# Editing a helical minibinder against a Pedobacter RNP-1 like protein

The binder covered a patch of the RNP-1 like RNA-binding protein from Pedobacter that ran along one helix, through a loop and onto a strand. This surface mixed aliphatic side chains with glutamates and other polar groups. All structures and effects on binding were computed from models of the complex, not measured.

Target sequence: MSIKLFVAGLPHNMTEIELLELFSNHVLVHELNIVKEGTRSLCYGFVQVQNQAFAQRAIDALNGKLIDNRKLVVRLANEKNPARTY

Starting 94-residue binder: SELYQELQREILRLARRLSKIARLPVSKETKELFEKESENILEEFIRIKEKILEKAESEEEKKEIEELAKSGAIQLGLFAKLIAEKLEEFLKNQ

Folding the sequences together gives this model.
């Protein structure tokens, strides 16, 4: 069963490929997206990983990390508000 | 197991080959390279998976390897999809 992570504090110019590269150094990624309004990044998104152990590994490795002078937030997504995306 | 770790390392290596293409300038030449390289990567992944499965001795080990291979294929496919979308978006605007 996949585990969904909320990711925020992304640089405005970070691409989904770059986000995937960042996470794939630590865990296998099944799905991800960066939330956008038109072409503008809203600087947050979601990453789905295989299991809870991978989710915790990603949090331990990446939460709080500085990327382009922005502090990355990585945490479990709330079940009350599962992301709806197009 | 050692076979599981071997497959993990190979999945990461193949993903990094795709990532290198994403760093190239977007062009018709890069699109052609991506199409060829992604096909080569898929073929190599299949060969590596089959080779590792042939070494597995128990049904439990085979099942673990197959599940890892499935996750690896999903990740490789995600890389390829995102790169393809980037290349298509550029060429559409030409």

Every edit was made in the binder, and each mutant was compared with the parent sequence, the best design up to that point.

## 1. Arginine 23 to alanine, phenylalanine 79 to arginine

Binder Arg23 formed a salt bridge with target Glu21, while binder Phe79 lay against target Leu20, Glu21 and Ser24. The double mutant was a far poorer predicted binder and could not be placed reliably. Losing the charge pair, the aromatic packing or both may have been responsible.

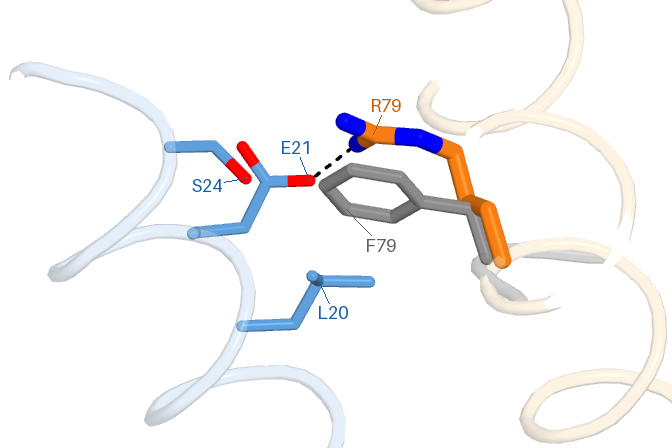
Phenylalanine 79 (gray) to arginine (orange), with target Leu20, Glu21 and Ser24 in blue. Throughout, dashed lines are the polar contacts of just the one model drawn; the text counts only contacts that most of the models share.

## 2. Serine 71 to glutamine

Ser71, on binder helix 3, sat against target Leu28 and His30 and hydrogen-bonded to the histidine. The calculation strongly disfavored glutamine. No dependable binding mode emerged, suggesting too little room for the longer side chain.

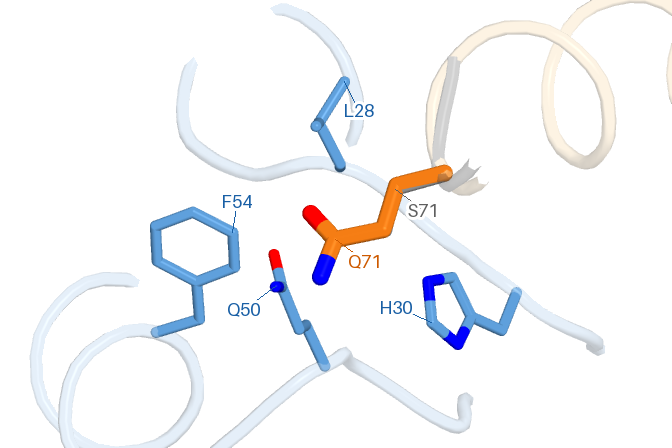
Serine 71 to glutamine, overlaid on the parent's pose, near target Leu28, His30, Gln50 and Phe54.

## 3. Serine 71 to glycine

This edit removed the same serine's side chain from beside target Leu28 and His30. Predicted affinity was higher, and the mutant became the parent sequence. Gly71 only grazed target Leu28, His30 and Gln50, so clearance here was probably worth more than the hydrogen bond.

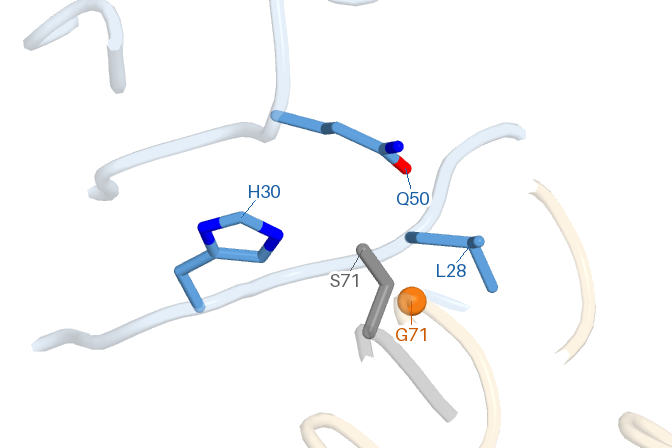
Serine 71 to glycine beside target Leu28, His30 and Gln50.

## 4. Phenylalanine 79 to tyrosine

The ring of binder Phe79, on helix 3, covered target Leu20, Glu21 and Ser24. Tyrosine was inferior by the score. It still packed against the first two and hydrogen-bonded to Ser24, but that bond may not have repaid the cost of partly burying a hydroxyl.

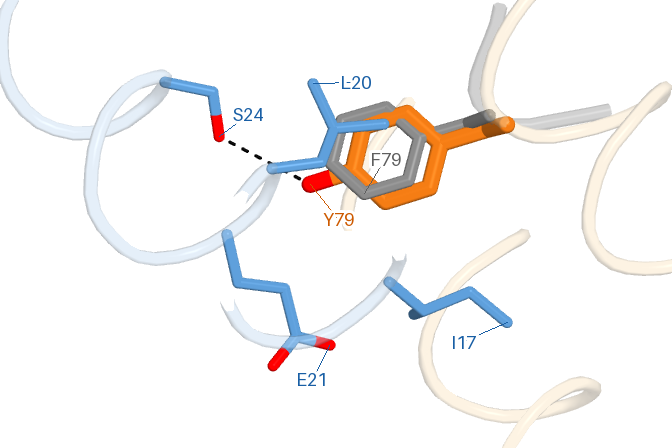
Phenylalanine 79 to tyrosine with target Ile17, Leu20, Glu21 and Ser24.

## 5. Leucine 78 to phenylalanine

Binder Leu78 reached between the target's helix and strand, touching Leu20, Val29 and Glu31. With phenylalanine, predicted affinity was much lower. The complex became uncertain, perhaps because a rigid ring could not fit where the leucine had.

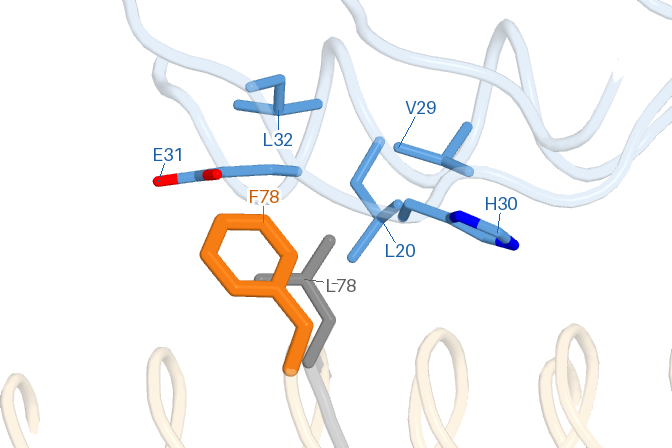
Leucine 78 to phenylalanine among target Leu20 and Val29 through Leu32.

## 6. Leucine 82 to methionine

A turn further along helix 3, binder Leu82 rested on target Glu16 and Ile17. This mutant was far inferior by the score. It had no reliable placement, hinting that a flexible, unbranched chain could not replace leucine despite also being hydrophobic.

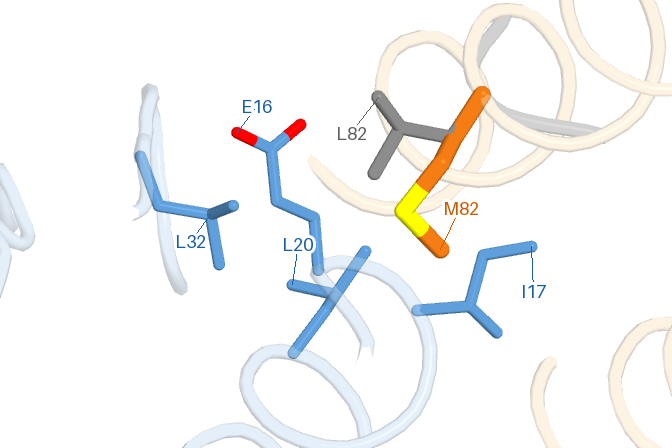
Leucine 82 to methionine, overlaid on the parent's pose, near target Glu16, Ile17, Leu20 and Leu32.

## 7. Arginine 23 to histidine, glycine 71 to phenylalanine, phenylalanine 79 to arginine

In the binder, Arg23 paired with target Glu21, Gly71 skimmed target Leu28, His30 and Gln50, and Phe79 covered target Leu20, Glu21 and Ser24. The combination was heavily disfavored by the calculation. Its docking was unresolved, and any of the three edits could have contributed.

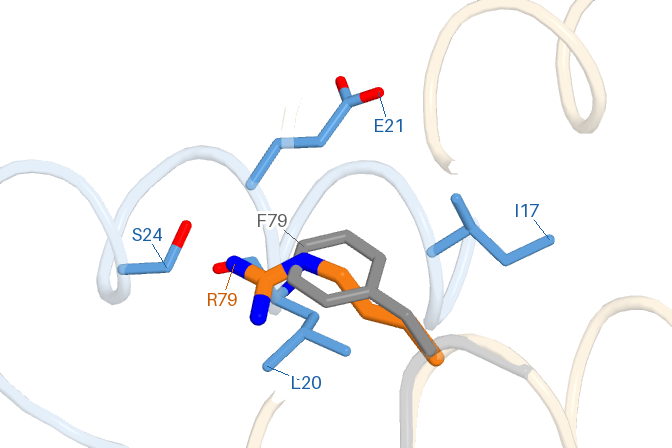
Phenylalanine 79 to arginine, overlaid on the parent's pose, with target Ile17, Leu20, Glu21 and Ser24.

## 8. Serine 19 to alanine

Ser19, on binder helix 1, touched and hydrogen-bonded to target Glu21. Predicted affinity was essentially unchanged, and the parent sequence stayed. Alanine kept the packing contact, so the hydrogen bond apparently added little.

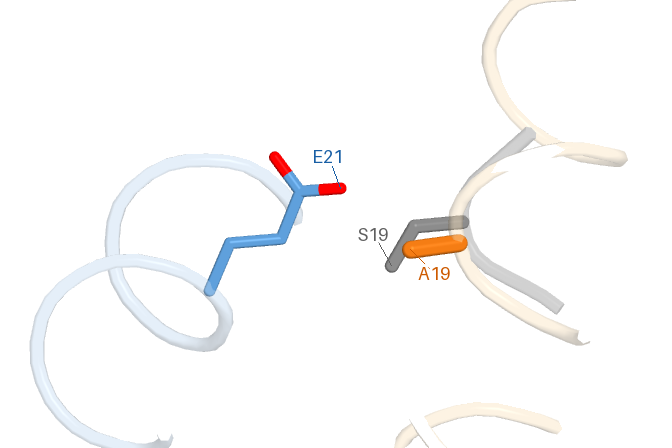
Serine 19 to alanine beside target Glu21.

## 9. Glycine 71 to isoleucine

Binder Gly71 made only glancing contact with target Leu28, His30 and Gln50. Isoleucine gave a much poorer predicted binder. As with glutamine, no trustworthy complex was found, again suggesting a tight space.

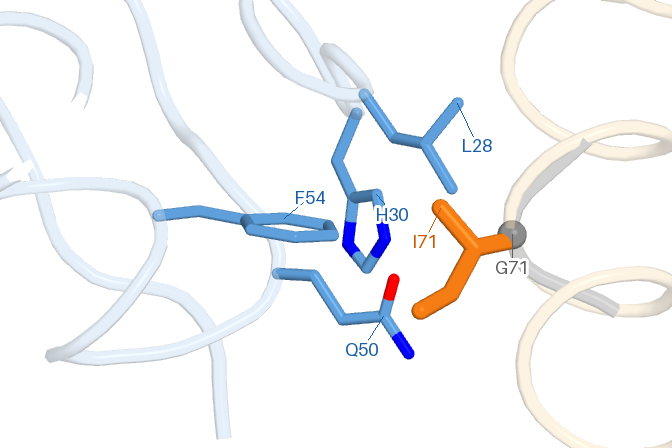
Glycine 71 to isoleucine, overlaid on the parent's pose, near target Leu28, His30, Gln50 and Phe54.

## 10. Lysine 63 to arginine

Lys63, on binder helix 3, had no consistent contact with the target. The calculation favored arginine, and the edit was carried forward. Arg63 found no regular partner on the target either, so the contacts did not explain the gain.

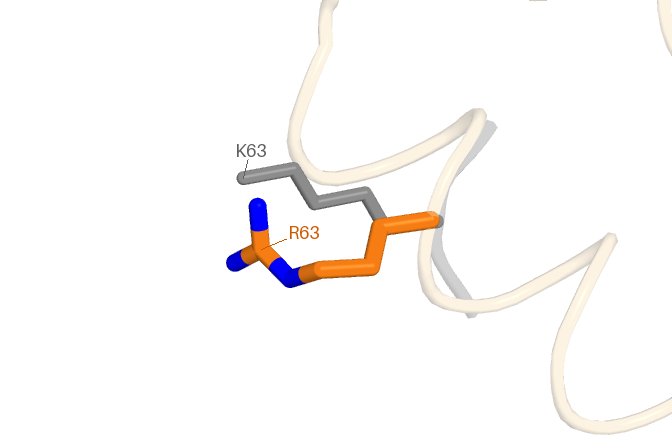
Lysine 63 to arginine, with no target residue close enough to draw.

## 11. Serine 19 to alanine, isoleucine 74 to arginine

Binder Ser19 hydrogen-bonded to target Glu21, and Ile74, on binder helix 3, leaned on target His30. The mutant was a poorer predicted binder. Ala19 still touched Glu21. Arg74 packed against His30, hydrogen-bonded to its backbone and formed a salt bridge with target Glu31, while binder Gln75 gained a hydrogen bond to target Ser24. Since the alanine alone had been neutral, arginine was the likelier cause, its polar contacts perhaps not offsetting the cost of shedding water.

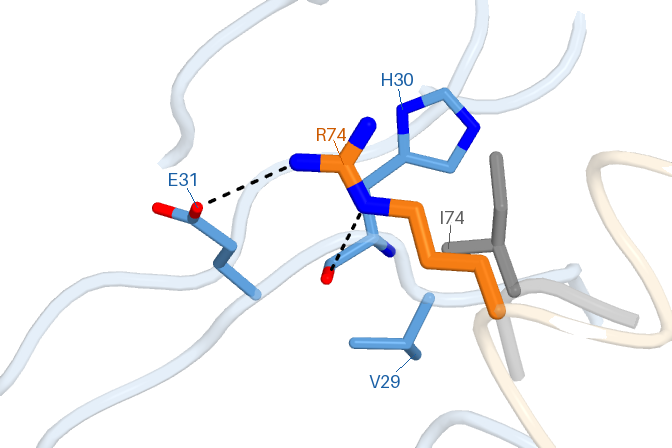
Isoleucine 74 to arginine with target Val29, His30 and Glu31.

## 12. Alanine 22 to leucine, arginine 23 to glutamate

On binder helix 1, Ala22 touched target Ile17 and Arg23 paired with target Glu21. Predicted affinity was far lower for this mutant. Its position on the target was uncertain; repulsion from Glu21 and crowding at Ile17 were both plausible causes.

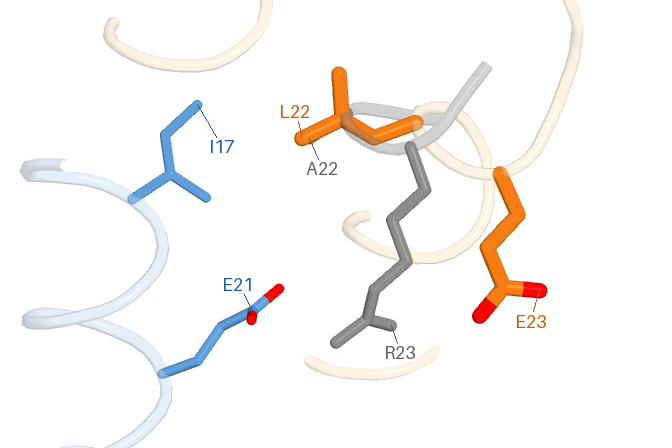
Alanine 22 to leucine and arginine 23 to glutamate near target Ile17 and Glu21.

## 13. Lysine 36 to arginine, lysine 70 to glutamate

Neither Lys36, on binder helix 2, nor Lys70, on helix 3, held a persistent contact with the target. The mutant was superior by the score and became the parent sequence. The new residues likewise lacked stable contacts, leaving the gain unexplained and neither edit singled out.

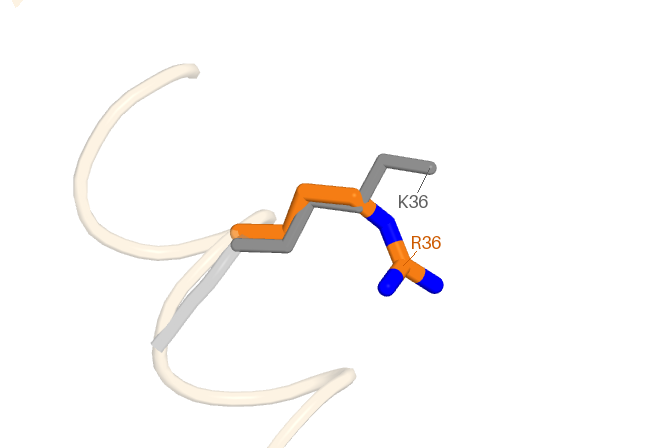
Lysine 36 to arginine, with no target residue within drawing range.

## 14. Leucine 78 to methionine

In this parent sequence, binder Leu78 lay against target Leu20 and Glu31. Methionine was strongly disfavored by the calculation. It touched those residues as well as target Val29, His30 and Leu32. Together with the phenylalanine result, this suggested that leucine's shape mattered more than wider reach.

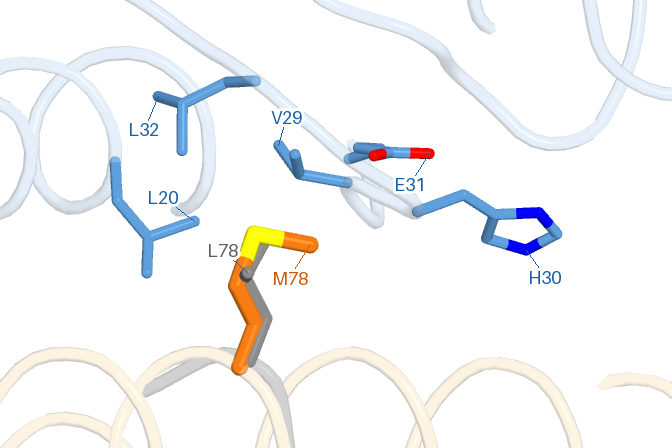
Leucine 78 to methionine among target Leu20 and Val29 through Leu32.

## 15. Glutamine 8 to leucine, leucine 12 to phenylalanine

On binder helix 1, Gln8 brushed target Arg57, and Leu12 lightly touched target Ser24 and Asn25. The mutant was about level by the score and was not kept. Leu8 packed against target Leu28 and Phe54, and Phe12 against target Ser24, His26 and Val27. Binder Leu68 reached target Phe54, while target Ile17 gained contact with binder Lys86 and lost binder Ala22. Gains and losses may have cancelled.

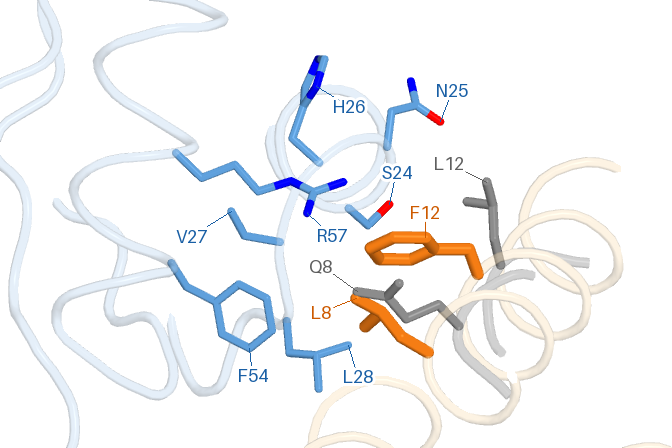
Glutamine 8 to leucine and leucine 12 to phenylalanine near target Ser24 through Leu28, Phe54 and Arg57.

## 16. Lysine 81 to arginine

Lys81, on binder helix 3, formed a salt bridge with target Glu31. Arginine gave a comparable predicted binder, so lysine stayed. The bridge persisted, although binder Glu67 lost a backbone hydrogen bond to target Gln50. Either positive side chain seemed to serve.

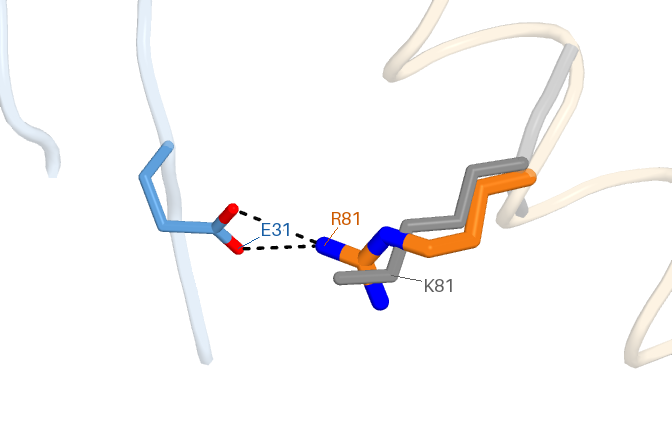
Lysine 81 to arginine beside target Glu31.

## 17. Tyrosine 4 to glutamate, glutamine 8 to leucine, alanine 15 to serine

Along binder helix 1, Tyr4 grazed target Phe54, Gln8 brushed target Arg57, and Ala15 had no regular target contact. Predicted affinity was higher, and all three edits were kept. Leu8 packed against target Leu28 and Phe54, while Glu4 and Ser15 made no consistent contact. Binder Ile11 also met target Leu28, and binder Leu68 met target Phe54. This hydrophobic cluster was a plausible cause, but Leu8 was never tested alone and had brought no gain alongside Phe12.

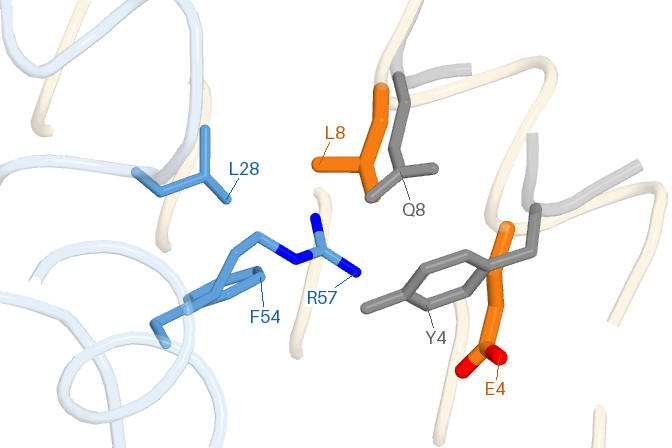
Glutamine 8 to leucine and tyrosine 4 to glutamate near target Leu28, Phe54 and Arg57.

## The final design and what the target wants

Mutant 17 was the best overall, a far better predicted binder than the start, with a confidently modelled interface. Its retained edits gave it Glu4, Leu8, Ser15, Arg36, Arg63, Glu70 and Gly71.

Final sequence: SELEQELLREILRLSRRLSKIARLPVSKETKELFERESENILEEFIRIKEKILEKAESEEEKREIEELAEGGAIQLGLFAKLIAEKLEEFLKNQ

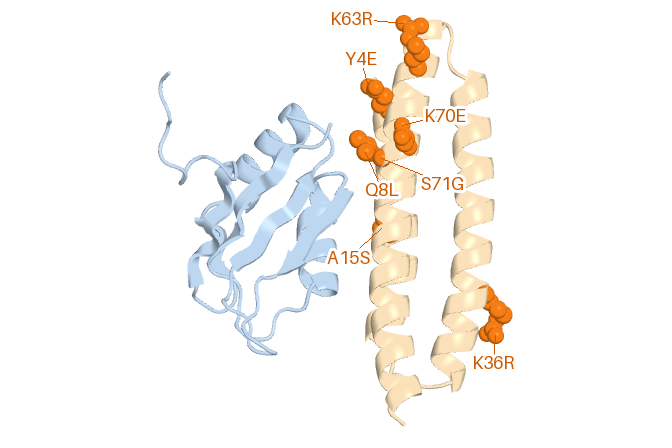
The final complex, with the target pale blue, the binder pale orange and side chains that differ from the start as orange spheres.

The predictions favored a closely fitted hydrophobic face on binder helix 3: Ile74 on target His30, Leu78 on target Leu20 and Glu31, Phe79 on target Leu20, Glu21 and Ser24, and Leu82 on target Glu16 and Ile17. Glycine was preferred at binder position 71.

Around that core, the best model kept binder Arg23 paired with target Glu21 and binder Ala22 on target Ile17, though neither was edited alone. Binder Arg16 hydrogen-bonded to target Asn25 and binder Gln75 to the backbone of target Val29, both untested. Binder Leu8, Ile11 and Leu68 extended hydrophobic cover over target Leu28 and Phe54. Binder position 19 tolerated alanine, and 81 tolerated arginine.

In the binder, the calculation disfavored bulk at 71, methionine at 78 or 82, phenylalanine at 78, tyrosine at 79 and probably arginine at 74. Side chains that preserved the core's fit fared better in the predictions than those that merely added contacts.